# Tuning a minibinder against an Mrr domain protein

The target is a restriction endonuclease type IV Mrr domain-containing protein, or possibly one domain of it. Its binding site is mostly loops and rich in arginine.

Target sequence: MVYKKEKDMYPDVVFWLKKHLEEKFKSKKILVSDTSSKNLSSWLYENKLDIFFEYSETFEIQVDITGAIIDENKNSGNFSFIECKLNKISLKDISQLIGYSKVARPVNSIILSPEGYTDAVNNLFVKYRRYDILEYQRNRRIIVAKWDEGRKSLDNRFLIPRGTNY

Starting 85-residue minibinder: MTKKEIEQLEQAKLLLQALRYVLDLIEENIQYLSEENKKEIEEKLEKVAELAEEKRYEDAEKFLQEITLIINQATDDYEERERRQ

Backbone model:
């Protein structure tokens, strides 16, 4: 494994997410940061982004990496969340991100690991197709992914749900 | 089987998993889809079939991902109309 600590992943994931969101949302202001040590409310206030999000002061949310997608013309914003794990993603790892995503309603919410996910995760979601468990908003579901350490991007062979848009 | 043939079979398997997921999404959300949405989805499914026949499985999956985006946008529009009522 290339990474010794989870935090060693963060610069690579920040860089990937920034490029990804800039390409997807070309007309919008994109800010992506390592937010692993901050509440989302604080991060928004410090960057003067709080005015773009209703109820932003209530966001006691702490995810590893946050992208803010700002439409200055409509005076509105959206989020992208990423949780990074060093070890295989388990069901326990997913549960907290679901709750945060129900509150903030990000346009995408991703949990990733260079080791992928456990057999239990694969069986529950892929074999038994319990994708409903990942739903945080109507047809918005947590994406469980393997991180490709070499390419510094998502590994397309290991993506749950298969066929998801991100 | 050769290594190349195994990789191609795996790509086909992944496409089938994606197809099943997307078809389920269409069925679950059919009431939110406009006639324009349905037409666009049908056109993309035709592209998926064409690319799959050509064994271009990764390209086919990209069209499935576009269908997922159409469905997500349709449900966002529905939620917006509900909020305004």
């Amino acid at each position: 494994m290339v990474y010794k600590k989870e935090k060693d992943m963060y610069p690579d994931v920040v860089f990937w997410l920034k490029k990804h969101l800039e390409e997807k949302f070309k007309s919008k202001k994109i800010l992506v940061s390592d937010t692993s040590s901050k509440n989302l409310s604080s991060w928004l206030y410090e960057n003067k982004l709080d005015i773009f999000f209703e109820y932003s002061e209530t966001f006691e949310i702490q995810v590893d990496i946050t992208g803010a997608i700002i439409d200055e013309n409509k005076n509105s914003g959206n989020f992208s969340f990423i949780e990074c794990k060093l070890n295989k993603i388990s069901l326990k790892d997913i549960s907290q991100l679901i709750g945060y995503s129900k509150v903030a309603r990000p346009v995408n919410s991703i949990i990733l690991s260079p080791e992928g996910y456990t057999d239990a995760v694969n069986n529950l979601f892929v074999k038994y197709r319990r994708y409903d468990i990942l739903e945080y908003q109507r047809n918005r579901r947590i994406i469980v992914a393997k991180w490709d350490e070499g390419r510094k991007s998502l590994d397309n062979r290991f993506l749950i749900p298969r066929g998801t848009n991100y | 089987m050769t290594k190349k043939e195994i990789e191609q079979l795996e790509q086909a398997k992944l496409l089938l998993q994606a197809l099943r997921y997307v078809l389920d999404l269409i069925e679950e959300n059919i009431q939110y889809l406009s006639e324009e949405n349905k037409k666009e989805i049908e056109e993309k499914l035709e592209k998926v079939a064409e690319l799959a026949e050509e064994k271009r499985y990764e390209d086919a999956e990209k069209f499935l991902q576009e269908i997922t985006l159409i469905i997500n946008q349709a449900t966002d529009d529905y939620e917006e109309r509900e909020r305004r009522q």

The binder's helices 1 and 3 face the target's Arg129, Tyr131, Arg138 to Arg141, and Pro161 to Asn165. Every structure and effect here comes from a model's prediction of the interface, not from measurement. Each variant mutates the incumbent, the best design so far, and is compared with it.

## 1. Ala18Glu

Ala18, in binder helix 1, rests against the target's Arg162. Glutamate here is expected to hurt badly. The model cannot place this variant reliably, so contacts offer no explanation, though the spot may be too tight for a longer side chain.

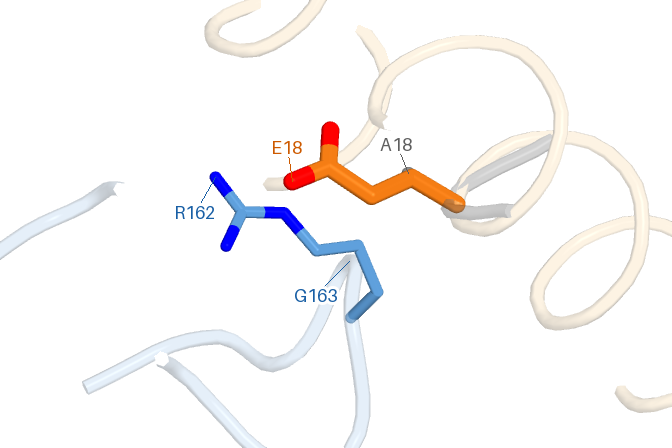
Ala18Glu laid onto the incumbent's pose near target Arg162 and Gly163, with the old side chain gray, the new one orange and target residues blue. Dashes in these pictures mark polar contacts in a single prediction; only those that persist from model to model count as bonds in the text.

## 2. Thr68Ser

In helix 3, Thr68 hydrogen-bonds to the backbone of target Gly163 and touches Thr164 and Asn165. Predicted binding is about unchanged, so the incumbent stays. Serine loses the Asn165 contact but keeps the hydrogen bond, suggesting that the hydroxyl matters more than the methyl.

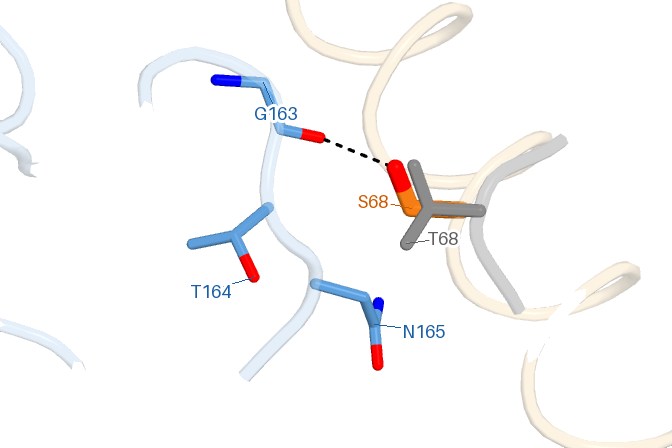
Thr68Ser beside target Gly163, Thr164 and Asn165.

## 3. Thr68Ile

Isoleucine replaces the same threonine, whose hydroxyl meets the target's Gly163. This variant is expected to be a weaker binder. Ile68 only grazes the loop, and binder Glu61 loses its salt bridge to target Arg162. A small hydrogen-bond donor probably suits this exposed backbone better than a hydrocarbon.

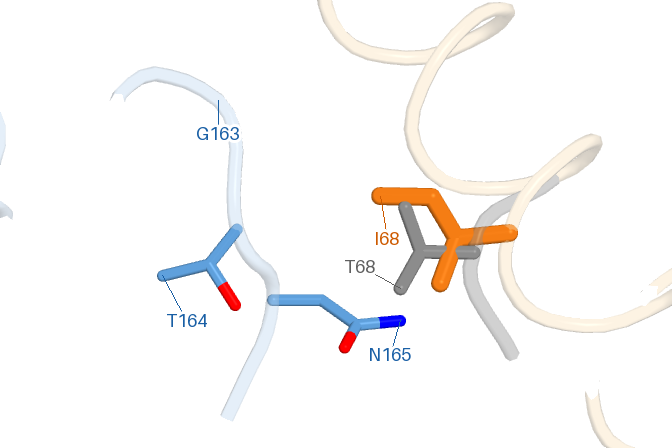
Thr68Ile with target Gly163, Thr164 and Asn165.

## 4. Tyr32Gly

Tyr32, in helix 1, lies against target Arg138 and hydrogen-bonds to it. Removing the side chain is expected to make little difference, and tyrosine stays. Glycine makes no lasting contact, but binder Asn29 gains a hydrogen bond to Arg138, which may compensate.

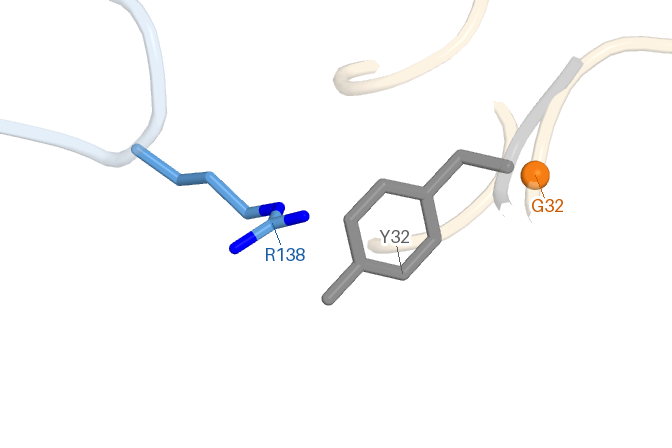
Tyr32Gly next to target Arg138.

## 5. Asn29Glu

Asn29 of helix 1 hydrogen-bonds to the target's Asn139. The mutation is expected to hurt. Yet glutamate keeps that bond and adds a salt bridge to target Arg138, so the contacts leave the result unexplained.

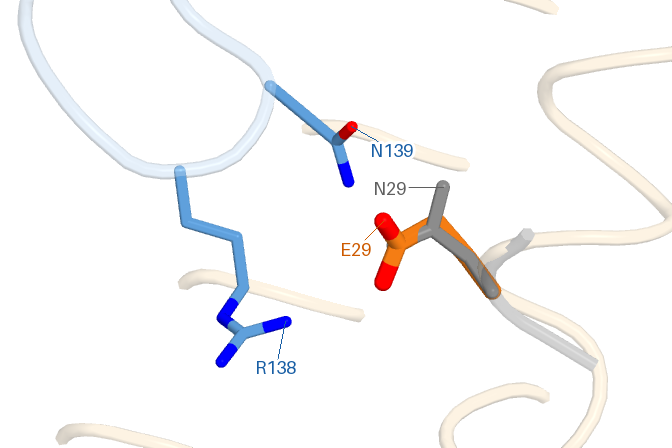
Asn29Glu with target Arg138 and Asn139.

## 6. Tyr21Leu

From helix 1, Tyr21 nestles against target Tyr131, Pro161, Arg162 and Gly163, and hydrogen-bonds to Arg141. With leucine, a weaker binder is expected. Leu21 packs only against Gly163 and Thr164, and binder Glu28 loses its salt bridge to Arg141. Leucine probably lacks both the ring's reach and the hydroxyl needed to span this patch.

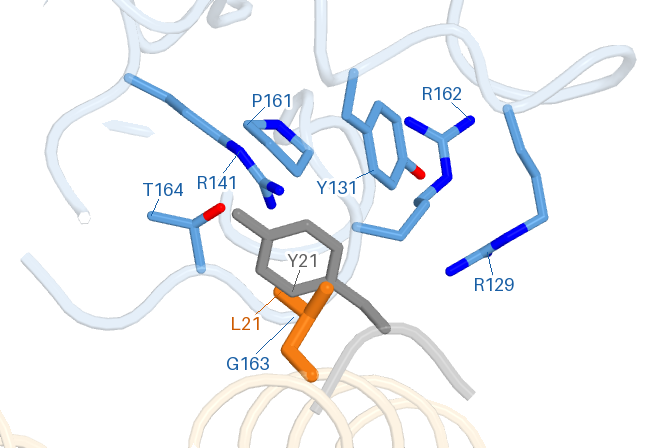
Tyr21Leu among target Arg129, Tyr131, Arg141 and Pro161 to Thr164.

## 7. Tyr21Lys

Lysine now replaces the tyrosine that links target Tyr131, Arg141 and Pro161. It is expected to hurt severely. No dependable binding arrangement emerges, but losing the ring while adding positive charge among arginines is a plausible cause.

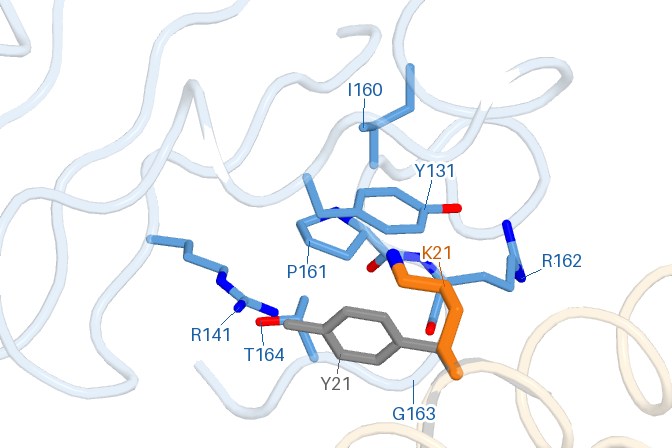
Tyr21Lys laid onto the incumbent's pose, with target Tyr131, Arg141 and Ile160 to Thr164.

## 8. Leu14Gly

Leu14, early in helix 1, leans on target Arg157 and Arg162. Glycine is expected to help, and this variant becomes the incumbent. Gly14 hardly reaches Arg162, while binder Glu61 now packs against that arginine as well as pairing with its charge. Removing bulk may let Arg162 settle against the glutamate.

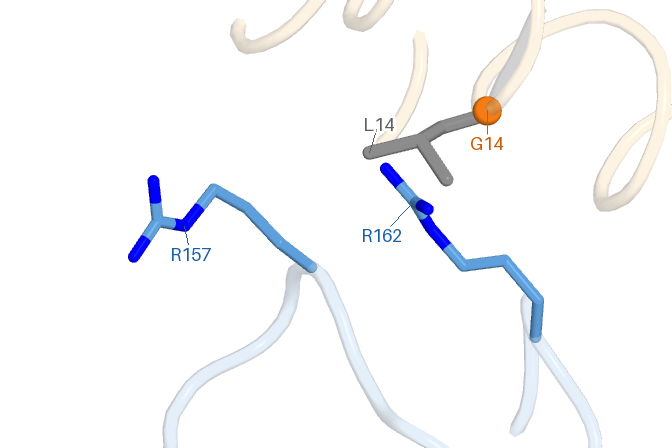
Leu14Gly near target Arg157 and Arg162.

## 9. Glu61Phe

Glu61, in helix 3, supplies that packing and salt bridge to the target's Arg162. The phenylalanine variant is expected to be a much weaker binder. Its ring touches target Asn156 and Gly163 instead, and binder Thr68 loses its packing against Thr164 and Asn165. The charge pair probably anchors this loop in a way the ring cannot.

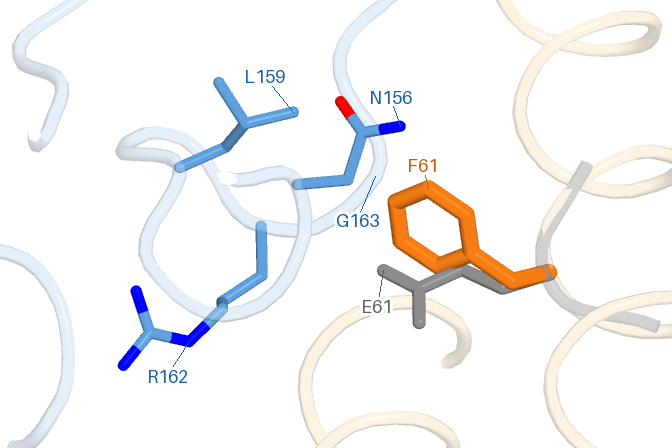
Glu61Phe with target Asn156, Leu159, Arg162 and Gly163.

## 10. Leu69Tyr

Leu69 of helix 3 touches the target's Asn165. Tyrosine is expected to neither help nor hurt, so it is not kept. It retains that contact and also reaches target Lys24, suggesting spare room here but little reward for filling it.

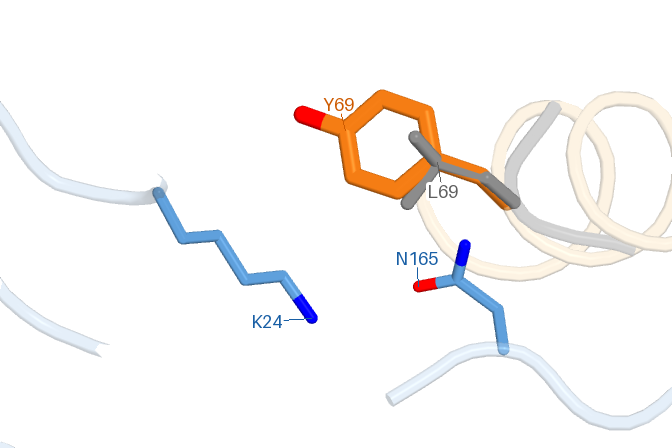
Leu69Tyr beside target Lys24 and Asn165.

## 11. Tyr32Phe

In the incumbent, Tyr32 hydrogen-bonds to target Arg138. Without its hydroxyl, the design is expected to bind about as well, and the incumbent stands. Phenylalanine simply lies against the arginine. Together with the glycine variant, this suggests that neither hydroxyl nor ring is essential.

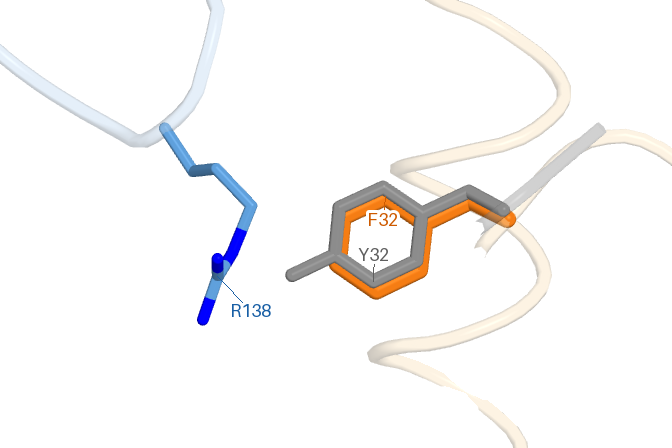
Tyr32Phe against target Arg138.

## 12. Ala18Pro

Proline replaces the alanine that sits against target Arg162. A far weaker binder is expected. Pro18 still touches Arg162, and the backbone of binder Gly14 gains a hydrogen bond to it, so the contacts do not explain the drop. Proline lacks the amide hydrogen a helix needs and may distort helix 1 at a close-fitting spot.

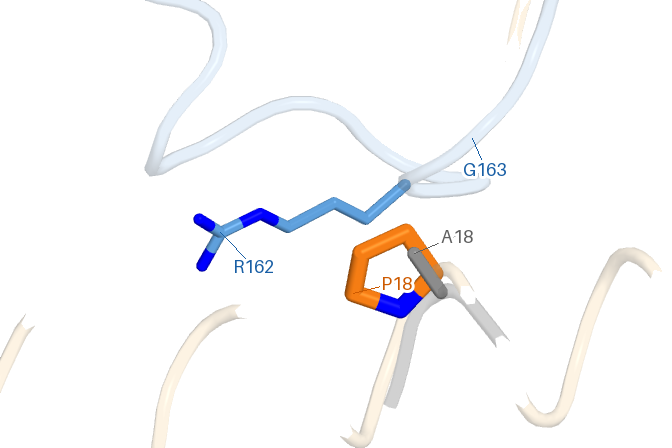
Ala18Pro near target Arg162 and Gly163.

## 13. Tyr21Thr

The incumbent's Tyr21 packs against target Tyr131 and Pro161 and hydrogen-bonds to Arg141. Threonine is expected to hurt greatly. It merely brushes these residues, its hydroxyl apparently held too near the helix. As with leucine and lysine, the likely problem is losing a long, flat side chain with a hydroxyl at its tip.

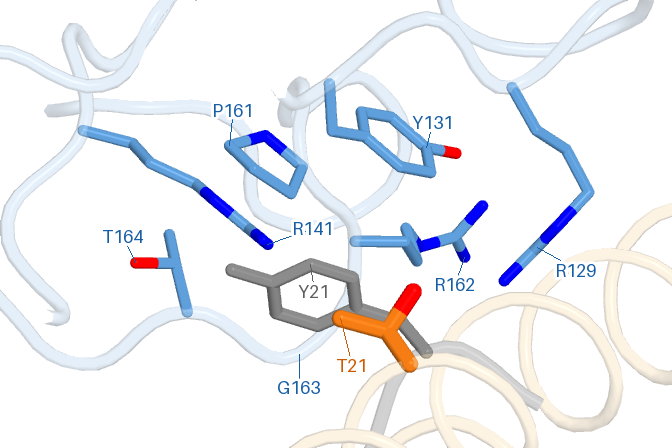
Tyr21Thr among target Arg129, Tyr131, Arg141 and Pro161 to Thr164.

## 14. Arg20His

Arg20, in helix 1, touches target Arg129, bringing like charges together. Histidine leaves expected binding essentially level and is not carried forward. It keeps the packing and trades repulsion for a hydrogen bond, but binder Gln17 loses contact with target Val126, perhaps offsetting the gain.

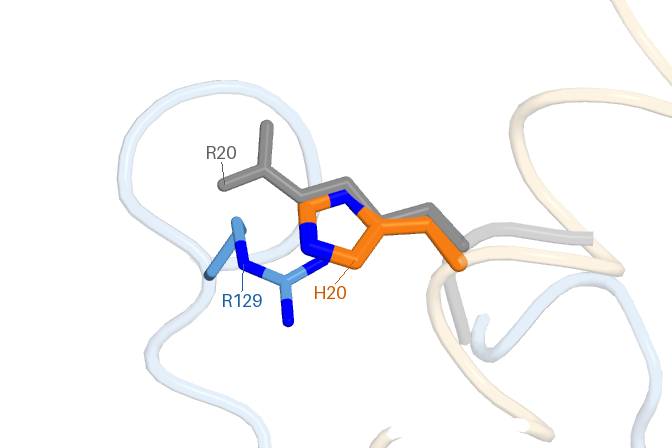
Arg20His beside target Arg129.

## 15. Leu25Asn

Leu25, in helix 1, makes only glancing contact with target Arg141. The asparagine variant is expected to be a stronger binder and becomes the incumbent. Asn25 hydrogen-bonds to target Asn139, as binder Asn72 now does, although binder Thr75 loses its own bond there. Binder Tyr78 also comes to rest on target Arg138. An amide, able to donate and accept hydrogen bonds, probably suits this polar loop better than leucine.

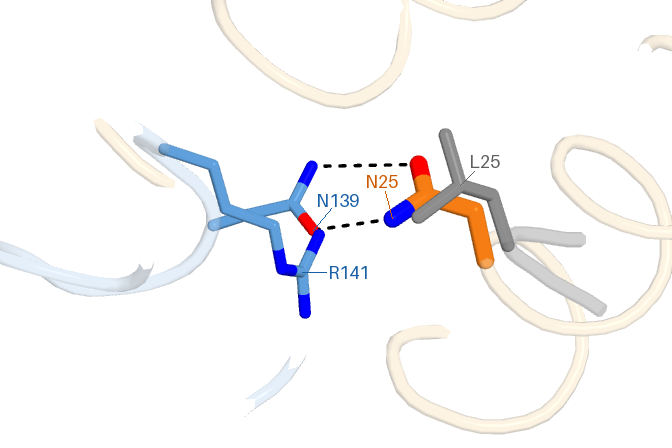
Leu25Asn with target Asn139 and Arg141.

## What this target wants

The best design overall carries Leu14Gly/Leu25Asn. It has a confidently modelled interface and is expected to be a much stronger binder than the starting design.

Final sequence: MTKKEIEQLEQAKGLLQALRYVLDNIEENIQYLSEENKKEIEEKLEKVAELAEEKRYEDAEKFLQEITLIINQATDDYEERERRQ

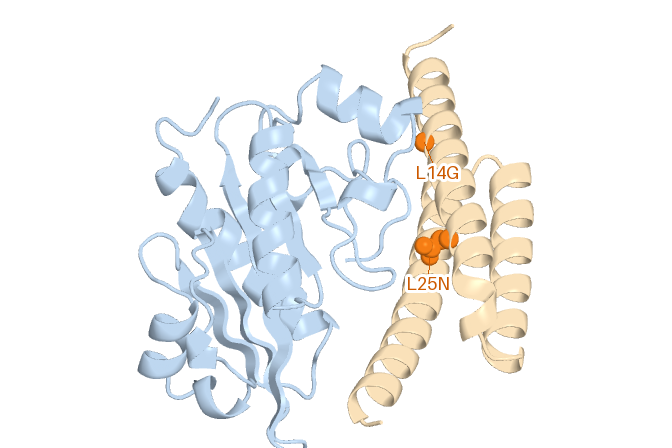
The final complex, with the target pale blue, the binder pale orange and the mutated side chains as orange spheres.

The predictions favor a binder with tyrosine at 21, spanning target Tyr131, Pro161 and Arg141, and glutamate at 61, paired with target Arg162. Near that arginine they prefer small residues: glycine at 14 and alanine at 18. They also favor a small hydroxyl side chain at 68 for the target's Gly163 backbone, and asparagines at 25 and 29 for its Asn139.

Binder Asp24, Glu28, Asp76 and Glu79 form modelled salt bridges with target Arg129, Arg141, Arg140 and Arg138 respectively, though none was mutated. Binder positions 20, 32 and 69 tolerate the substitutions tried.

The predictions argue against leucine, lysine or threonine at 21, proline at 18, phenylalanine at 61 and isoleucine at 68. They also caution against adding acid simply because the site is basic: glutamate is expected to hurt at both 18 and 29.